Researcher: The target is the HPt (histidine-containing phosphotransfer) domain-containing protein from Salinibacter ruber.

Target sequence: MSSSDASECSSSLLESIDEAPSLRIDTLRQLARDLDVERLDAPIMQRIVGRFLDNAREAVPALMQAVAEGEWSEAAGVAHRIKGGAAHVGAVALLEAGRAVERGVEDERFDQVRHVAAALPELLARADAQLREAVGPLPE

Starting nanobody, numbered sequentially along the chain: QVQLQESGGGLVQAGGSLRLSCAASGSVSSIDFMGWYRQAPGKQREFVAISIFGGTIYAGSVKGRFTISRDNAKNTVYLQMNSLEPEDTAVYYCNVLDGSRFYWGQGTQVTVSA

Co-folded model of the target and the binder:
């Protein structure tokens, strides 16, 4: 698996994102500890996760539209926001997708950026489900 | 390492106002989360207001009376507290998330007299 995987290190970004753990629960536990909260289903945790998901539901379509219009600087900016938010709640697949968009724009690999952007709705739905399972019902 | 400096606490009569400030300094890279918590004597620390993801979250007990705002250029968060009630008496702490690290301030006392 180690050195023999050199050729597979060039695997598509979509395969890497698809195989990443969807939710790093220890990230949420650390956030709770930092906020002096004993339970993941505490109201503050639910509100933070809810706000992240609300933001991501706005950001994903905005990123996809920027990519479709070739507005690469805007796409990278939105991806940066998704990456930052995902990191705080442990949404690893969204984190990796945001990182991939940023790097793809920087490296002018726009076809890869388009493929990652097209995967974002499913990655968001997956993160949404897993976060709700971890912290319980979200405020509306 | 980030250092937080709160200011603006004090004694005020019920119905009055105070404005708290919290400035982050040191090795600040990127602040994604800034917020205020409070702890009254004998109670658990509770969240008051959070600025995150381009928006704000308020505890129900302070919504409409308190306003969080931030100045990203100064790495400073503010809490405007209006229509203060004795039940708002607490030590108010700011916190920030810079990268993957949470930082807490030392706290500033707010006392609201009847």

Modeller: All structures and binding outcomes here are computed predictions, and none is an assay result.

Researcher: Tell me what p.Phe53Met in the binder's CDR2 does to predicted affinity. The starting design is our reference, and it has no reliable placement to give Phe53 any known contacts.

Modeller: Lowers it. The variant has no reliable placement either, so contacts cannot explain the loss. Phe53 stays.

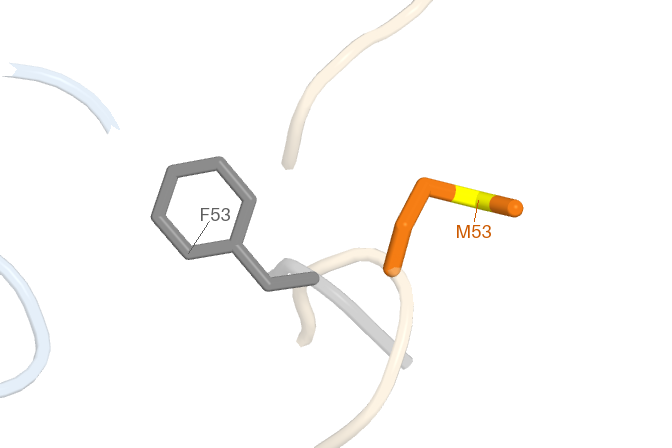
Substitution p.Phe53Met, with the old binder laid onto the new pose and no target residue near enough to draw; close-ups show old side chains gray, new ones orange and target residues blue. Only one of the repeated predictions is pictured each time, with dashes for its possible hydrogen bonds; only those that persist from model to model count as bonds in the text.

Researcher: What are p.Arg101Gly and p.Phe102His together likely to do to binding? Both lie in CDR3, their contacts still unknown.

Modeller: Likely enhance it greatly, so this variant becomes the reference. His102 rests against target Asp34 and hydrogen-bonds to its backbone, while Gly101 makes no lasting contact. Histidine may supply a polar anchor that phenylalanine cannot, though removing the arginine could also help.

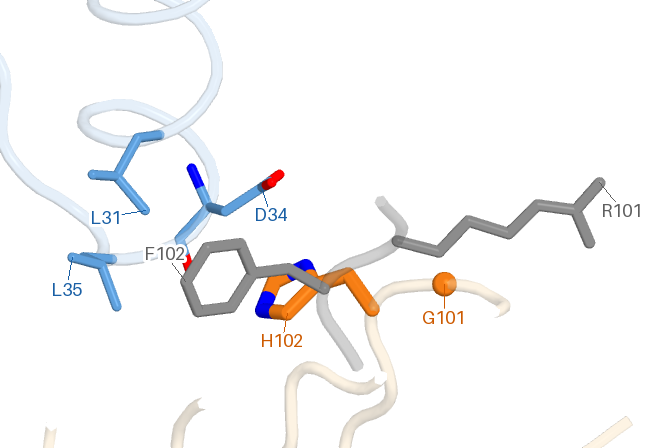
Substitutions p.Arg101Gly and p.Phe102His, with target Leu31, Asp34 and Leu35.

Researcher: What do p.Asp32Phe and p.Gly54Val do to modelled binding? Asp32 in CDR1 lies against target His88 and hydrogen-bonds to it; Gly54 in CDR2 grazes target Arg51.

Modeller: They weaken it sharply, leaving no trustworthy placement. Phenylalanine cannot make aspartate's hydrogen bond, and valine may strain the loop, but either could be responsible.

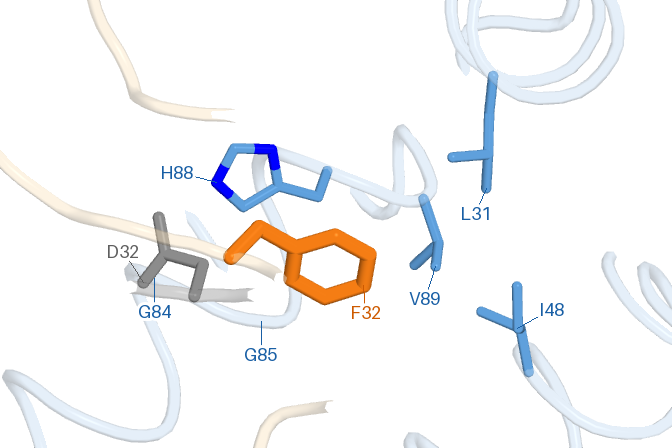
Substitution p.Asp32Phe, with target Leu31, Ile48, Gly84, Gly85, His88 and Val89.

Researcher: Is the p.Tyr58Phe variant predicted to be the better binder? Tyr58 in CDR2 just brushes target Arg47.

Modeller: No, predicted far worse, and its position on the target becomes uncertain. Only a hydroxyl is removed, and that light contact does not explain why it matters.

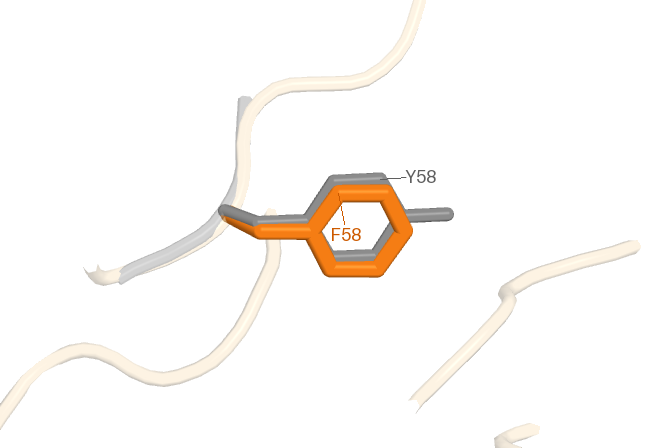
Substitution p.Tyr58Phe, laid onto the earlier design's pose, with no target residue near enough to draw.

Researcher: What's the likely effect of p.Ile52Ala with p.Ile57Val? In CDR2, Ile52 meets target Ile48, and Ile57 lies across target Arg47, Ile48 and Arg51.

Modeller: Likely a loss in binding. Ala52 only skims Ile48 and Arg51, and Val57 retains just Arg47. Binder Phe33 picks up target Leu31, Ile48 and His88, but binder Phe53 loses target His88 and Val89, and binder Asn95 loses its hydrogen bond to the target's Asp34 backbone. The smaller side chains probably cover Ile48 poorly and let the interface shift.

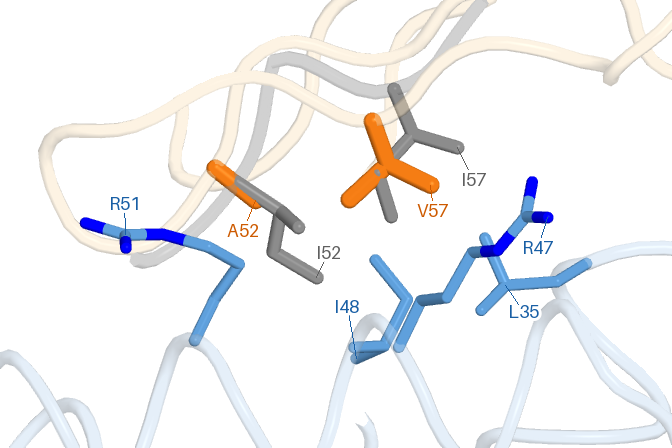
Substitutions p.Ile52Ala and p.Ile57Val, with target Leu35, Arg47, Ile48 and Arg51.

Researcher: Can a variant with p.Tyr58Met and p.Leu97Phe out-bind the reference? Tyr58 brushes target Arg47, and Leu97 in CDR3 sits against target His88.

Modeller: No, it is predicted to fall far short, with no dependable pose. Phenylalanine may crowd His88, but replacing Tyr58 alone has already been costly, so the blame is unclear.

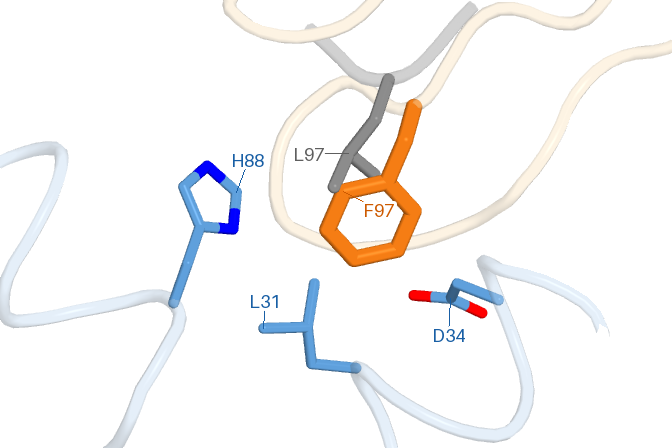
Substitution p.Leu97Phe, laid onto the earlier design's pose, with target Leu31, Asp34 and His88.

Researcher: Tell me what p.Phe33Arg with p.Phe53Met does to predicted affinity. Phe33 in CDR1 contacts target Leu35, and Phe53 now nestles among target Ile48, Arg51, Phe52, Gly85, His88 and Val89.

Modeller: Lowers it steeply, and the model cannot place the binder reliably. Arginine puts a charge beside a greasy leucine, and flexible methionine may fill the site at 53 less well than a ring. That fits methionine's earlier loss without isolating its share here.

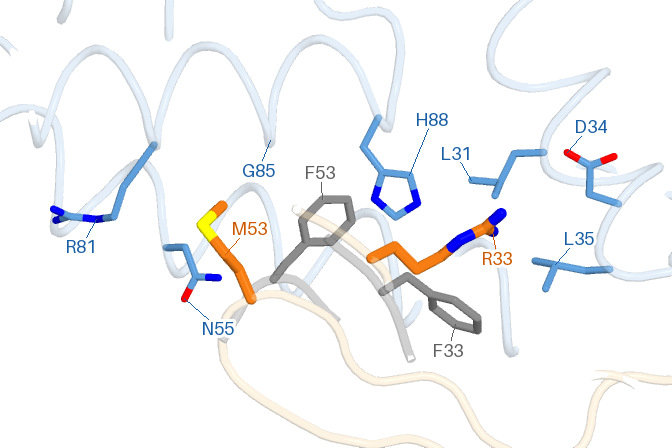
Substitutions p.Phe33Arg and p.Phe53Met, with target Leu31, Asp34, Leu35, Asn55, Arg81, Gly85 and His88.

Researcher: What are p.Phe33Ile and p.Ser100Pro likely to do to binding? Phe33 contacts target Leu35, while Ser100 in CDR3 has no consistent partner.

Modeller: Likely enhance it, and both carry into the new reference. Ile33 leans on target His88, and binder Leu97 gains contact with target Asp34. Pro100 still has no consistent partner. Isoleucine may fit more snugly, or proline may stiffen CDR3; the variant cannot separate these.

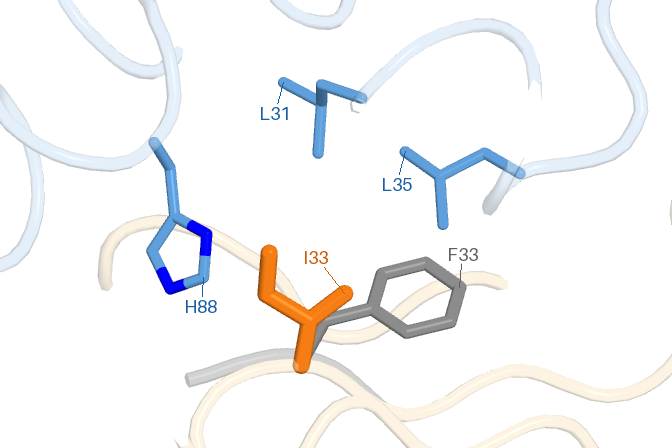
Substitution p.Phe33Ile, with target Leu31, Leu35 and His88.

Researcher: What do p.Ile52Leu and p.His102Tyr do to modelled binding? Ile52 meets target Ile48. His102 rests on target Asp34, now hydrogen-bonding to both its backbone and side chain.

Modeller: They weaken it greatly, and no convincing pose remains. The longer tyrosine probably cannot reproduce histidine's bonding geometry, though leucine's different branching may contribute.

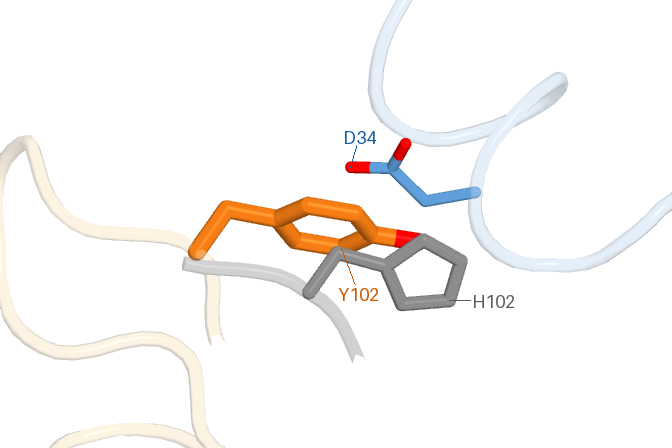
Substitution p.His102Tyr, with target Asp34.

Researcher: Is p.His102Leu alone, at that same contact with target Asp34, predicted to give the better binder?

Modeller: No, predicted much worse. Leu102 still touches Asp34, but without hydrogen bonds. Binder Asn95 also loses its bond to that residue's backbone, and binder Trp104 loses target Asp36. With position 102 isolated, the inference is that histidine's well-placed polar ring holds this edge of the interface together.

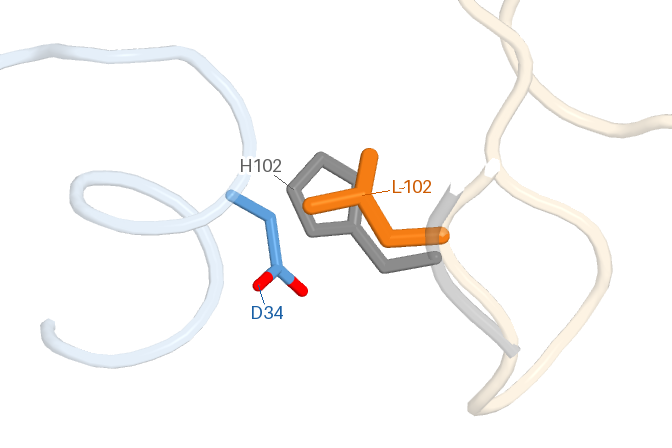
Substitution p.His102Leu, with target Asp34.

Researcher: What's the likely effect of p.Gly55Arg? Gly55 in CDR2 lightly touches target Arg51.

Modeller: Likely a large loss in binding. The binder takes a different pose, with Arg55 skimming target Pro61, Ala62 and Gln65. The loop may need glycine's backbone freedom, and a positive charge near Arg51 could add repulsion.

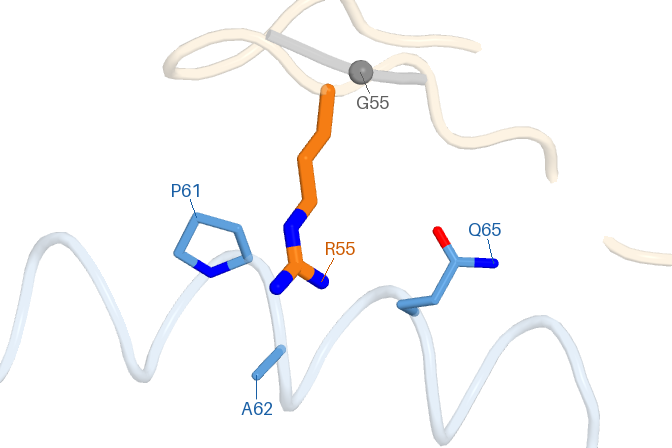
Substitution p.Gly55Arg, with the old binder laid onto the new pose beside target Pro61, Ala62 and Gln65.

Researcher: Can a variant with p.Ile57Ser and p.Tyr58Gly out-bind the reference? Ile57 spans target Ile44, Arg47, Ile48 and Arg51, and Tyr58's backbone now hydrogen-bonds to Arg47.

Modeller: No, it is predicted to fall far short. Both new residues merely graze Arg47. Binder Ile33 trades target His88 for Ile48, and binder Ile52 gains target Arg47, while binder Tyr37 and Phe53 lose target Asp36 and Val89, respectively. Together, the substitutions probably remove hydrophobic cover and loosen the backbone that held Arg47.

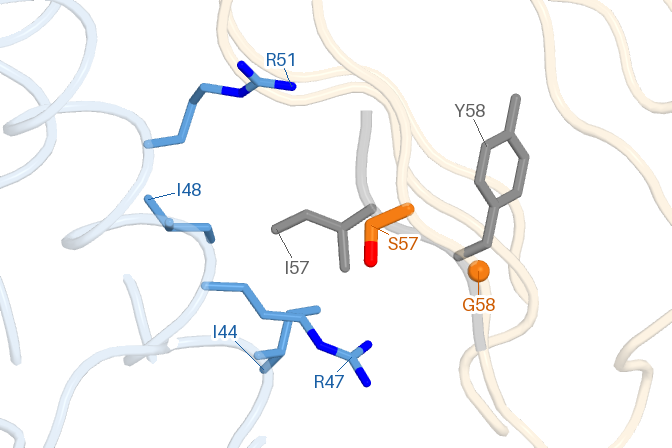
Substitutions p.Ile57Ser and p.Tyr58Gly, with target Ile44, Arg47, Ile48 and Arg51.

Researcher: Tell me what p.Gly54Arg does to predicted affinity. Gly54 grazes target Arg51.

Modeller: Lowers it sharply, with no credible placement. Charge repulsion is possible, but the variant carrying valine here also fared badly, so this turn may simply need glycine.

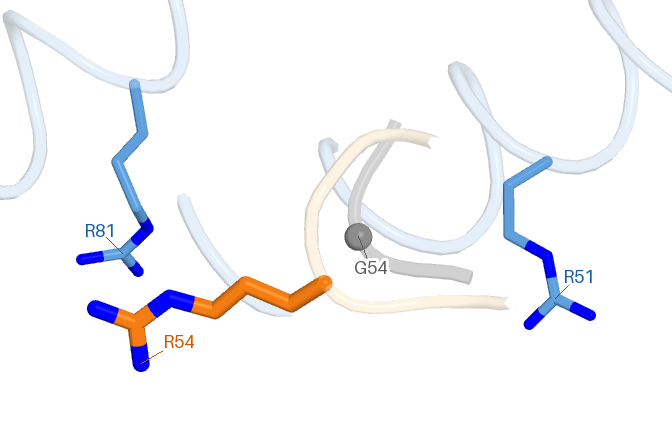
Substitution p.Gly54Arg, with target Arg51 and Arg81.

Researcher: What's p.Ile50Leu likely to do to binding? Ile50 in CDR2 only just reaches target Ile44.

Modeller: Likely enhance it, making this the reference. Leu50 settles against target Ile48. Leucine is the same size but branches farther from the backbone, which probably brings its bulk within reach of that hydrophobic side chain.

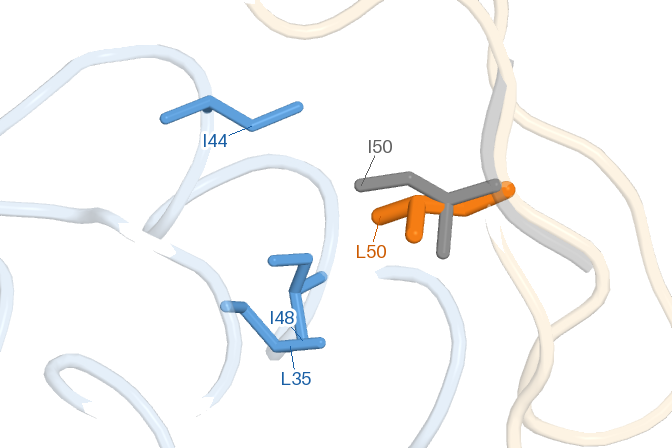
Substitution p.Ile50Leu, with target Leu35, Ile44 and Ile48.

Researcher: What does p.Gly55Ser do to modelled binding? Gly55 still lightly touches target Arg51.

Modeller: It weakens it greatly. Ser55 and the backbone of binder Thr56 form hydrogen bonds to Arg51, but binder Phe53 loses its own backbone bond to that residue. Since serine and arginine both cost so much here, the loop's shape probably depends on glycine, and new hydrogen bonds do not compensate.

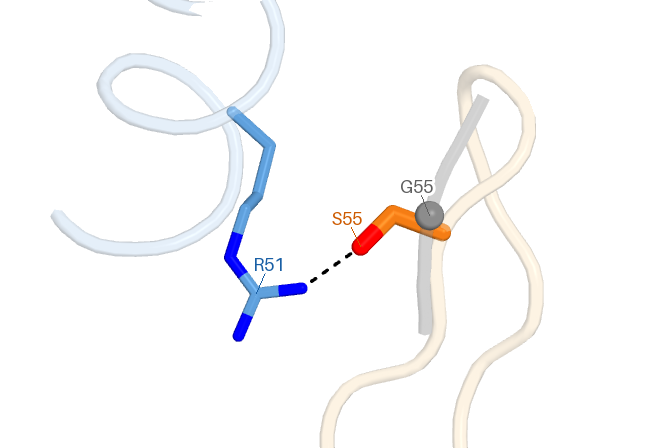
Substitution p.Gly55Ser, with target Arg51.

Researcher: Which design is best overall?

Modeller: The one carrying p.Phe33Ile, p.Ile50Leu, p.Ser100Pro, p.Arg101Gly and p.Phe102His. It is predicted to bind far better than the start, with a confidently modelled interface.

Final sequence: QVQLQESGGGLVQAGGSLRLSCAASGSVSSIDIMGWYRQAPGKQREFVALSIFGGTIYAGSVKGRFTISRDNAKNTVYLQMNSLEPEDTAVYYCNVLDGPGHYWGQGTQVTVSA

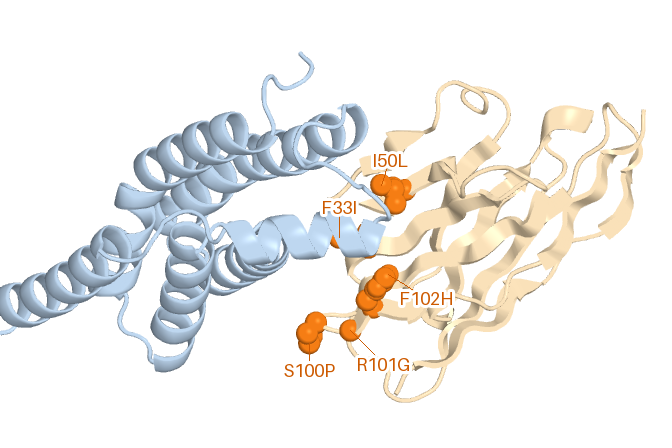
The final complex, with the target pale blue, the binder pale orange and side chains that differ from the start as orange spheres.

Researcher: What does this target want from a binder?

Modeller: The predictions favor hydrophobic cover around target Ile48, supplied by binder Leu50, Ile52 and Ile57, with Phe53's ring reaching toward target Phe52, His88 and Val89. They favor glycines at binder positions 54 and 55 and tyrosine at 58, with the backbones of Phe53 and Tyr58 bonding to target Arg51 and Arg47, respectively.

At target Asp34 they favor polar partners: binder His102, supported by Asn95. Target His88 takes a hydrogen bond from binder Asp32 and aliphatic contact from Ile33 and Leu97, though those positions were only changed alongside others. The unchanged framework contributes too, with binder Arg45 forming a salt bridge to target Asp36, Tyr37 and Trp104 lying beside that aspartate, and Phe47 meeting target Ile44.

The predictions argue against shrinking the CDR2 hydrophobic residues, adding side chains to its glycine turn, replacing Tyr58, or giving up His102's hydrogen bonds.